# An antibody Fv against a bacterial globin, mutation by mutation

The target was a globin from Pseudomonadota: MKDIAQAIGRATVDAVVADFYTRVRAHPRLSIPFARVADWPRHEAHIAHFWWTSLGGERYLDVDYRVGPKHVEVGVTDALLDDWLALFATTLADHLPDELAAPWYERAARIGQSLLFLAAFAGHPHGGAPGGRA

The starting Fv was: VH: EVQLVQSGAEVKKPGESLKISCKASGYRSFILQIGWVRQMPGKGLEWMGIIAVGVSRIRYSPSFQGQVTISADKSISTAYLQWSSLKASDTAMYYCARIKPPSRAIDYWGQGTLVTVSS VL: DIQMTQSPSSLSASVGDRVTITCQASQDIYNSLNWYQQKPGKAPKLLIYDASKLQTGVPSRFSGSGSGTDFTLTISSLQPEDIATYYCQQGFDYSNLTFGQGTKVEIK

Modelled complex:
Amino acid sequence: MKDIAQAIGRATVDAVVADFYTRVRAHPRLSIPFARVADWPRHEAHIAHFWWTSLGGERYLDVDYRVGPKHVEVGVTDALLDDWLALFATTLADHLPDELAAPWYERAARIGQSLLFLAAFAGHPHGGAPGGRA
Amino acid sequence: EVQLVQSGAEVKKPGESLKISCKASGYRSFILQIGWVRQMPGKGLEWMGIIAVGVSRIRYSPSFQGQVTISADKSISTAYLQWSSLKASDTAMYYCARIKPPSRAIDYWGQGTLVTVSS
Amino acid sequence: DIQMTQSPSSLSASVGDRVTITCQASQDIYNSLNWYQQKPGKAPKLLIYDASKLQTGVPSRFSGSGSGTDFTLTISSLQPEDIATYYCQQGFDYSNLTFGQGTKVEIK
Repeated sequence: MKDIAQAIGRATVDAVVADFYTRVRAHPRLSIPFARVADWPRHEAHIAHFWWTSLGGERYLDVDYRVGPKHVEVGVTDALLDDWLALFATTLADHLPDELAAPWYERAARIGQSLLFLAAFAGHPHGGAPGGRA
Repeated sequence: EVQLVQSGAEVKKPGESLKISCKASGYRSFILQIGWVRQMPGKGLEWMGIIAVGVSRIRYSPSFQGQVTISADKSISTAYLQWSSLKASDTAMYYCARIKPPSRAIDYWGQGTLVTVSS
Repeated sequence: DIQMTQSPSSLSASVGDRVTITCQASQDIYNSLNWYQQKPGKAPKLLIYDASKLQTGVPSRFSGSGSGTDFTLTISSLQPEDIATYYCQQGFDYSNLTFGQGTKVEIK
């Protein structure tokens, strides 16, 4: 479905992102890489815009959120992705019916797998350090 | 109510193939994570691996990598465990397990499938 | 692999006794440890998750404690229905959710 964003709605995308990163900050393992974020509302607004456009929505911010380079710098690992996807799936389930939650979850999983590939291709072994800049 | 219903007991000979199933009901299929646990007769619990059914992301225990195949059909909320060539040492009870994030605790267990492999 | 070592491997105790089972992880798993009870002939049942949280429907005589590498399951007053084998399991490494070897609890 090309226009998943319109079916979900921008307010719901914002709410999912806000709720998700509230859960991330409380998560025993995911909170560690995100401990250095200083401006959560701005960070969340940029991420919400990214998901909106990834789901087929029109741009509404003049921001270039570069998912690939940013996540290579942080050092995405299989362990982090496992935790991230599980938490995201639960968050989506709390906000959306399956018909809308599932395609968003599938897209998140594909992006996560691509980030693992980028990390391996760049030759940046991530030694399990939480949230560290390499 | 979440239920995990496994396929029935199997009696097989060495070298035969086998595919057993675990059907989940009362749960949303896209977030379903199903693990497999082996218990050999008189022995403890052994983690085999897990599948995130909604996205077909599979992780095997090192001890079972290459020994079994885990798969799923999300349209019927069913996970599978498969052997291409059974050995007598595969004789065991096999449980499916629903993984609850973020704790990764197993809050629902299937009833078990007894697999007996003997010549 | 994260190795989980339980002790003792078995014990016998009288009804009303305080029973303690320990579990040691080969590396720091923070609070990511779960406890299960398996009665003879039955599938396991979750008792404790995240080291100390009591699963719904589990009697309050069961409790869990510990963090890091050392964890304890306690039965404050052993009952006849508590005859079972108890397993710890680490939830830290998603790819390999390993179990301890089990502790068989019997009534004298």

Heavy- and light-chain residues carry the prefixes H: and L:, and unprefixed residues belong to the target. Numbering is sequential along each chain. All structures and binding outcomes here were predicted, not measured.

The site was mostly helical. H:F30 and H:I31 lay against an alanine-rich patch around A89 and A93, and H:V55 sat beside Y105. Acidic residues flanked this surface, with H:R28 pairing with D98, H:K74 with E106, H:R57 and H:R59 with D82, and H:R104 with D83. The light chain reached R29 and D82. Each round was compared with the parent, the best design up to then.

## Round 1

The first mutation was S to G at position H:29, in CDR-H1, where the serine grazed D98. Computed binding went down. Glycine grazed D98 too, and L:F92 gained a backbone hydrogen bond to R29, but the H:I31–A93 and L:S32–R29 contacts disappeared. Glycine may have loosened the loop between H:R28 and H:F30.

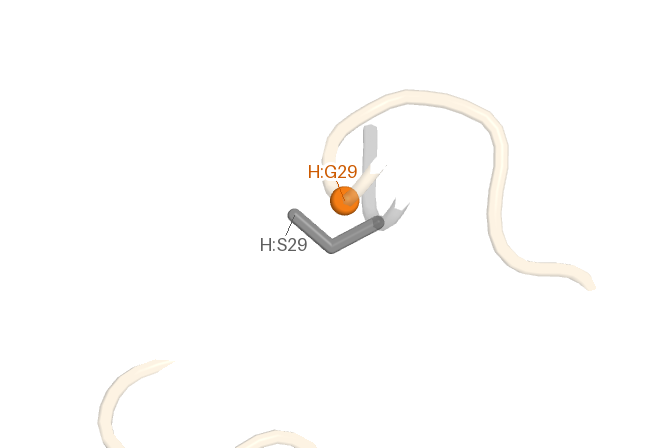
S to G at H:29, with no target residue near enough to draw; close-ups show old side chains in gray, new ones in orange and target residues in blue. Throughout, dashed lines are the polar contacts of just the one model drawn; the description keeps to bonds found in a majority of the models.

## Round 2

In CDR-L1, S to G at position L:32 replaced a serine that hydrogen-bonded to R29. Computed binding was essentially unchanged, and the parent stayed. Glycine made no consistent contact, so that hydrogen bond probably contributed little.

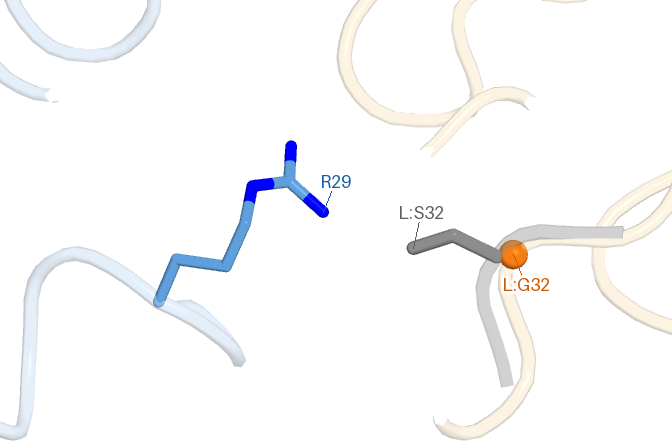
S to G at L:32, with target R29.

## Round 3

The CDR-L3 tyrosine resting on D82 was mutated, Y to H at position L:94. The variant came out level in the prediction and was not kept. Histidine touched D78, A79 and D82 and hydrogen-bonded to D82, while H:R59 added a salt bridge to D78. Exposed polar contacts must displace water, which may explain why they brought no gain.

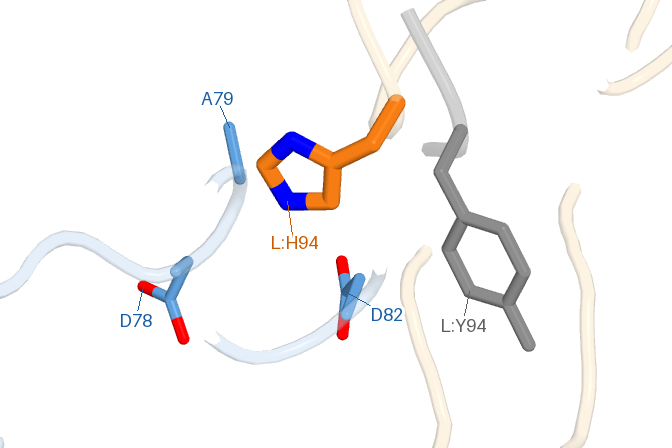
Y to H at L:94, with target D78, A79 and D82.

## Round 4

G to K at position H:54 put a long, charged side chain into CDR-H2, where glycine had brushed E106. This was predicted to destabilize the complex. Lysine formed no salt bridge with E106. Meanwhile H:R28 lost its salt bridge to D98 and its hydrogen bond to the A93 backbone, and H:I31 came off A93. The added bulk seems to have shifted the Fv at CDR-H1's expense.

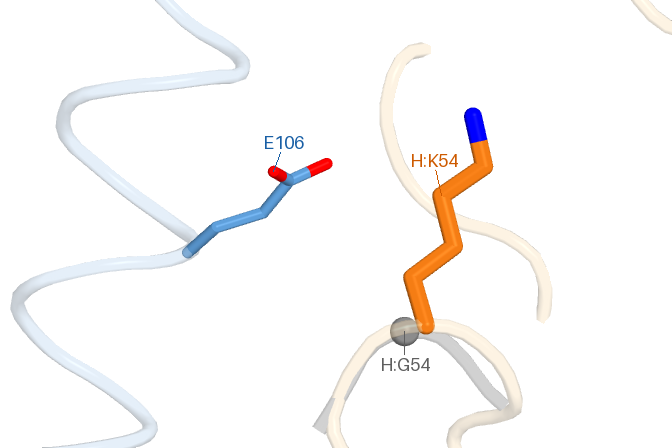
G to K at H:54, with target E106 and the old binder overlaid on the new pose.

## Round 5

S to T at position H:103 altered a CDR-H3 residue with no regular target contact. The calculation was indifferent, and the parent was retained. Threonine made no lasting contact either, so its extra methyl group apparently had nothing to pack against.

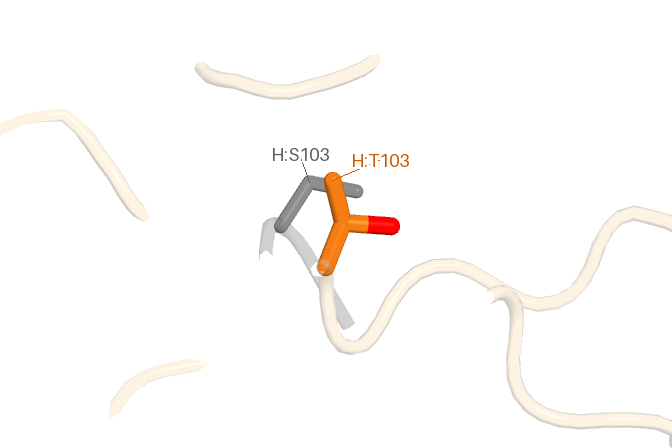
S to T at H:103, with no target residue near enough to draw.

## Round 6

Next came F to N at position L:92, in CDR-L3, where the ring had lain against R29. The mutation was computed to be favorable, and this became the parent. Asparagine only skimmed R29, and the H:I31–A93 and L:S32–R29 contacts were lost, so the contacts did not explain the gain. A small polar group may simply suit this charged edge.

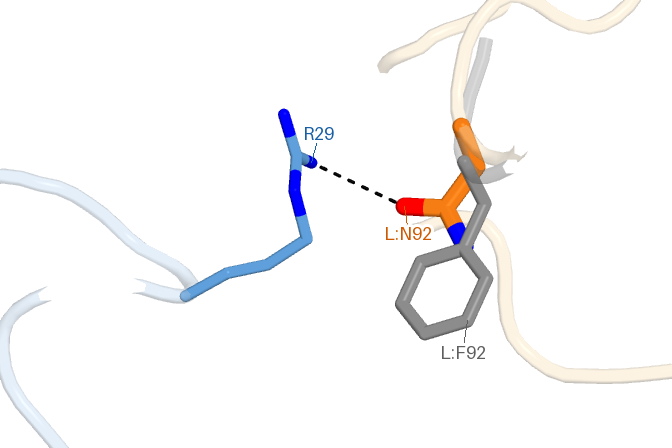
F to N at L:92, with target R29.

## Round 7

P to V at position H:102 changed a CDR-H3 proline that had no persistent contact in this parent. Computed binding held about steady, and the mutation was set aside. Valine packed against A86 and L87, and L:Y30 reached P28 and R29. Losing proline's rigidity may have offset the new packing.

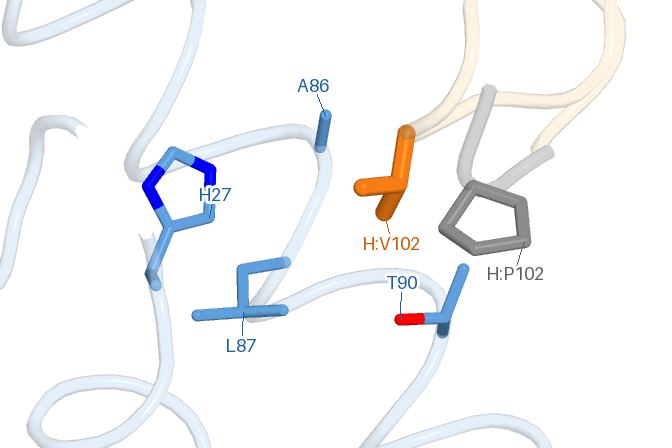
P to V at H:102, with target H27, A86, L87 and T90.

## Round 8

In CDR-H2, R to P at position H:59 replaced an arginine that leaned on D78 and formed a salt bridge with D82. The calculation strongly disfavored it and could not place the Fv with confidence. Proline removes both the charge and a backbone amide hydrogen, so lost ion pairing, a distorted strand or both could have been responsible.

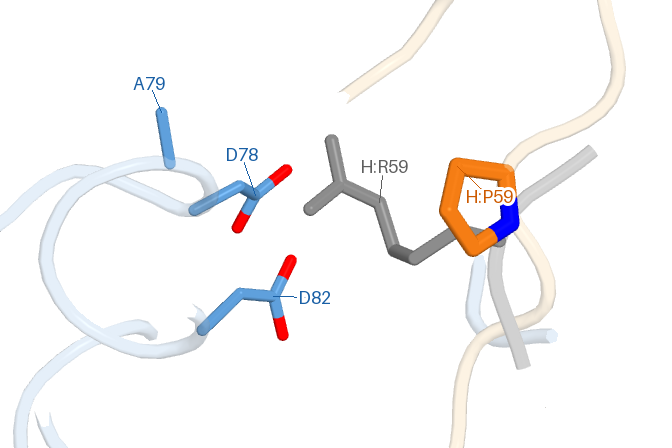
R to P at H:59, with target D78, A79 and D82.

## Round 9

The CDR-H1 isoleucine packing against A89 was exchanged, I to E at position H:31. This variant came out behind in the prediction. Glutamate made only glancing contact with A89, T90 and A93, although L:S32 regained its hydrogen bond to R29. A carboxylate was probably a poor match for a largely nonpolar patch with no positive partner.

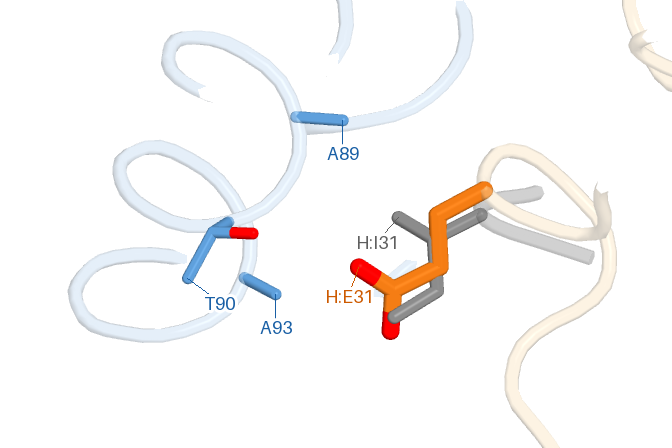
I to E at H:31, with target A89, T90 and A93.

## Round 10

V to T at position H:55 swapped a methyl for a hydroxyl in a CDR-H2 side chain touching Y105, E106 and A109. The change was computed to be unfavorable. Threonine kept Y105 and A109 but lost E106. Since the two side chains are nearly the same shape, the result suggested a preference for a nonpolar group.

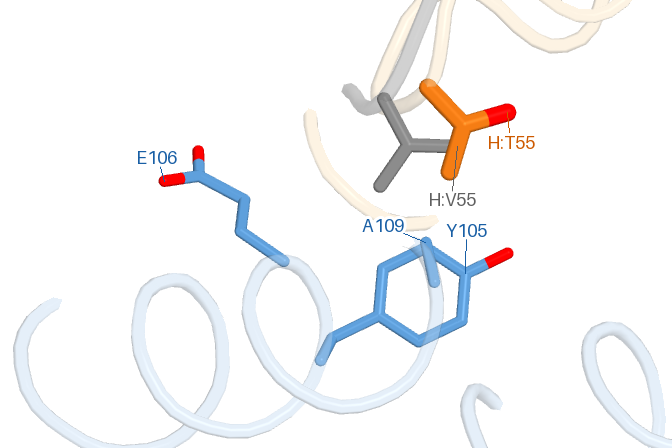
V to T at H:55, with target Y105, E106 and A109.

## Round 11

Four mutations came together: R to K at position H:28, K to Q at H:100, P to V at H:102, and N back to F at L:92. H:R28 had paired with D98 and hydrogen-bonded to the backbones of A93 and L96. H:K100 and H:P102 had no stable contacts, and L:N92 skimmed R29.

Computed binding went down. H:K28 merely brushed A93, and H:Q100 stayed out of contact. H:V102 met H27, P28 and R29, L:F92 returned to R29, and H:I31, H:P101 and H:R104 each gained a contact. Lysine cannot reproduce arginine's spread of hydrogen bonds, a plausible cost, but the set also undid round 6, so no single mutation could be blamed.

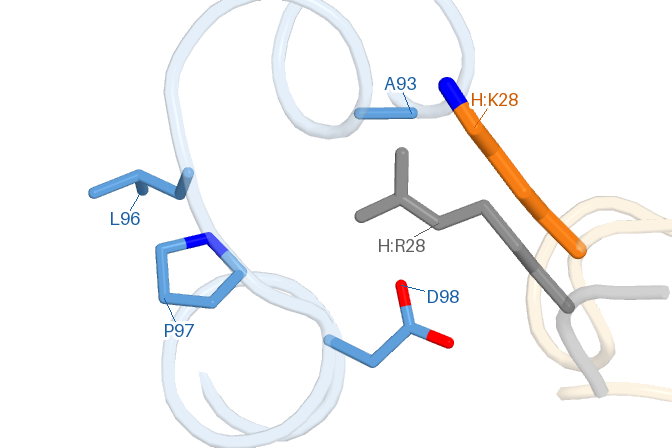
R to K at H:28, with target A93, L96, P97 and D98.

## Round 12

This round combined F to Y at position H:30, G to T at H:54, R to K at H:59, and Y to R at L:94. H:F30 had nestled among A89, A93, D98, A101, A102 and Y105, and H:G54 had brushed E106. H:R59 had touched D78 and paired with D82, on which L:Y94 also rested.

The combination was predicted to destabilize the complex severely. No reliable pose emerged, leaving no contacts to interpret. A hydroxyl in the phenylalanine pocket, crowding at H:54 or altered pairing around D82 could each have contributed.

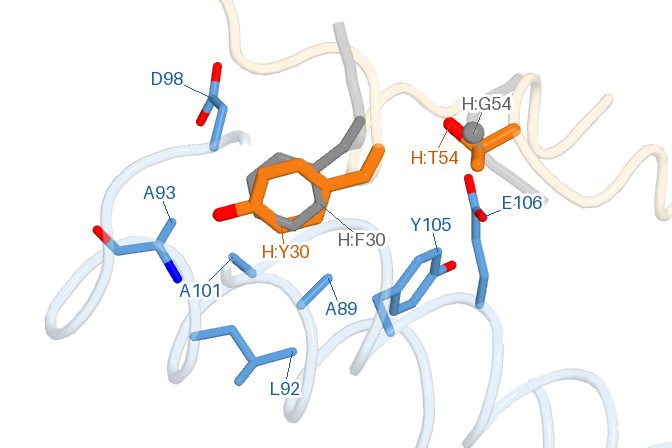
F to Y at H:30 and G to T at H:54, with target residues including A89, A93, Y105 and E106.

## Round 13

Y to N at position L:94 again replaced the tyrosine lying on D82. The calculation favored it, making it the new parent. Asparagine kept the D82 contact, while H:R59 gained packing on D82, H:I31 on A93 and H:P101 on A86. Histidine had been neutral here, so polarity alone seemed insufficient; the smaller side chain may have let the Fv settle closer.

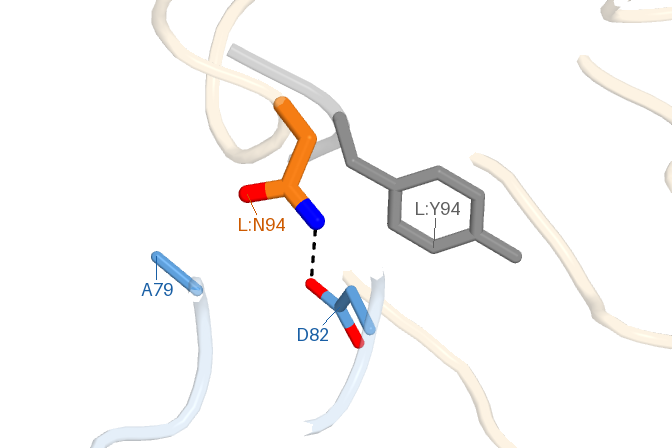
Y to N at L:94, with target A79 and D82.

## Round 14

The mutations were I to L at position H:31, V to I at H:55, P to V at H:102, and L to Q at L:97. H:I31 had packed against A89 and A93, and H:V55 against Y105, E106 and A109. In this parent H:P102 touched H27 and P28 and made a backbone hydrogen bond to R29, while L:L97 had no regular contact.

The set came out ahead in the prediction, and all four were kept. H:L31 and H:I55 retained their partners, H:V102 lay on A86, L87 and T90, and L:Q97 remained out of contact. H:P101 reached T90, L:Y30 reached P28 and L:N92 hydrogen-bonded to R29, though H:F30 lost a contact with L92 of the target. Better nonpolar packing was a reasonable explanation, but the credit could not be divided, and H:V102 alone had been neutral in an earlier parent.

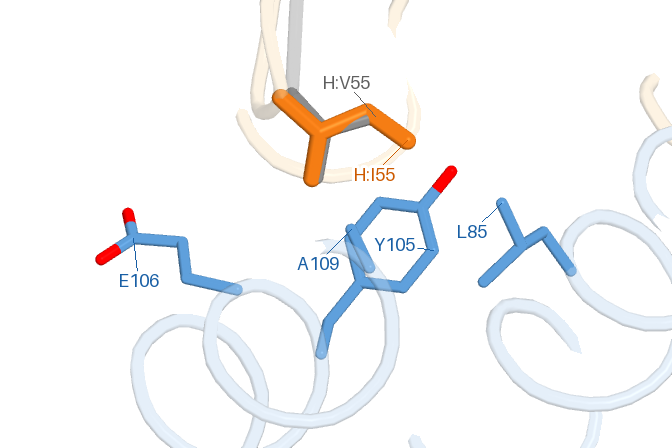
V to I at H:55, with target L85, Y105, E106 and A109.

## The final design

The best design was that of round 14: VH: EVQLVQSGAEVKKPGESLKISCKASGYRSFLLQIGWVRQMPGKGLEWMGIIAVGISRIRYSPSFQGQVTISADKSISTAYLQWSSLKASDTAMYYCARIKPVSRAIDYWGQGTLVTVSS VL: DIQMTQSPSSLSASVGDRVTITCQASQDIYNSLNWYQQKPGKAPKLLIYDASKLQTGVPSRFSGSGSGTDFTLTISSLQPEDIATYYCQQGNDNSNQTFGQGTKVEIK

It differed from the start by H:L31, H:I55, H:V102, L:N92, L:N94 and L:Q97. Its predicted binding was far better, and its interface was modelled with confidence.

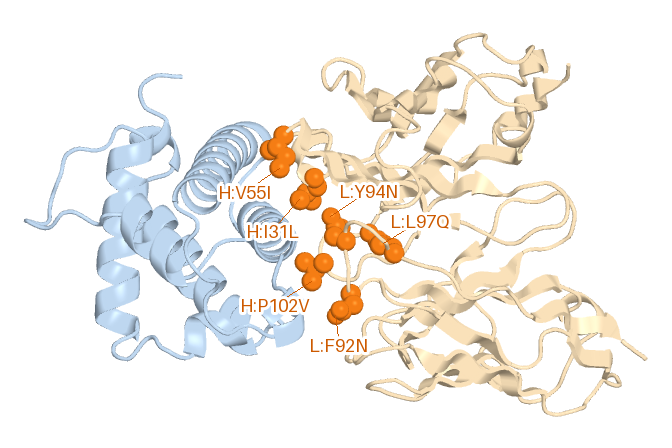
The final complex, with the target in pale blue, the binder in pale orange and the side chains that differ from the start as orange spheres.

## What this target wants

The predictions favored a nonpolar center: aliphatic side chains at H:31 against A89 and A93, and at H:55 against Y105 and A109. Phenylalanine at H:30 filled the pocket beside them, and H:P101 and H:V102 covered A86 and T90, although their separate value was not established.

Around that center, the favored designs met the target's acids with positive side chains: H:R28 at D98, H:R57 and H:R59 at D78 and D82, H:R104 at D83, and H:K74 at E106. Of these, only H:28 and H:59 were mutated, and every variant that changed either fell behind. On the light chain, the calculation preferred small, polar asparagines to the starting aromatics at L:92 and L:94.

The predictions argued against glutamate at H:31, a hydroxyl at H:55, glycine at H:29, bulk at H:54 and, most strongly among single mutations, proline at H:59.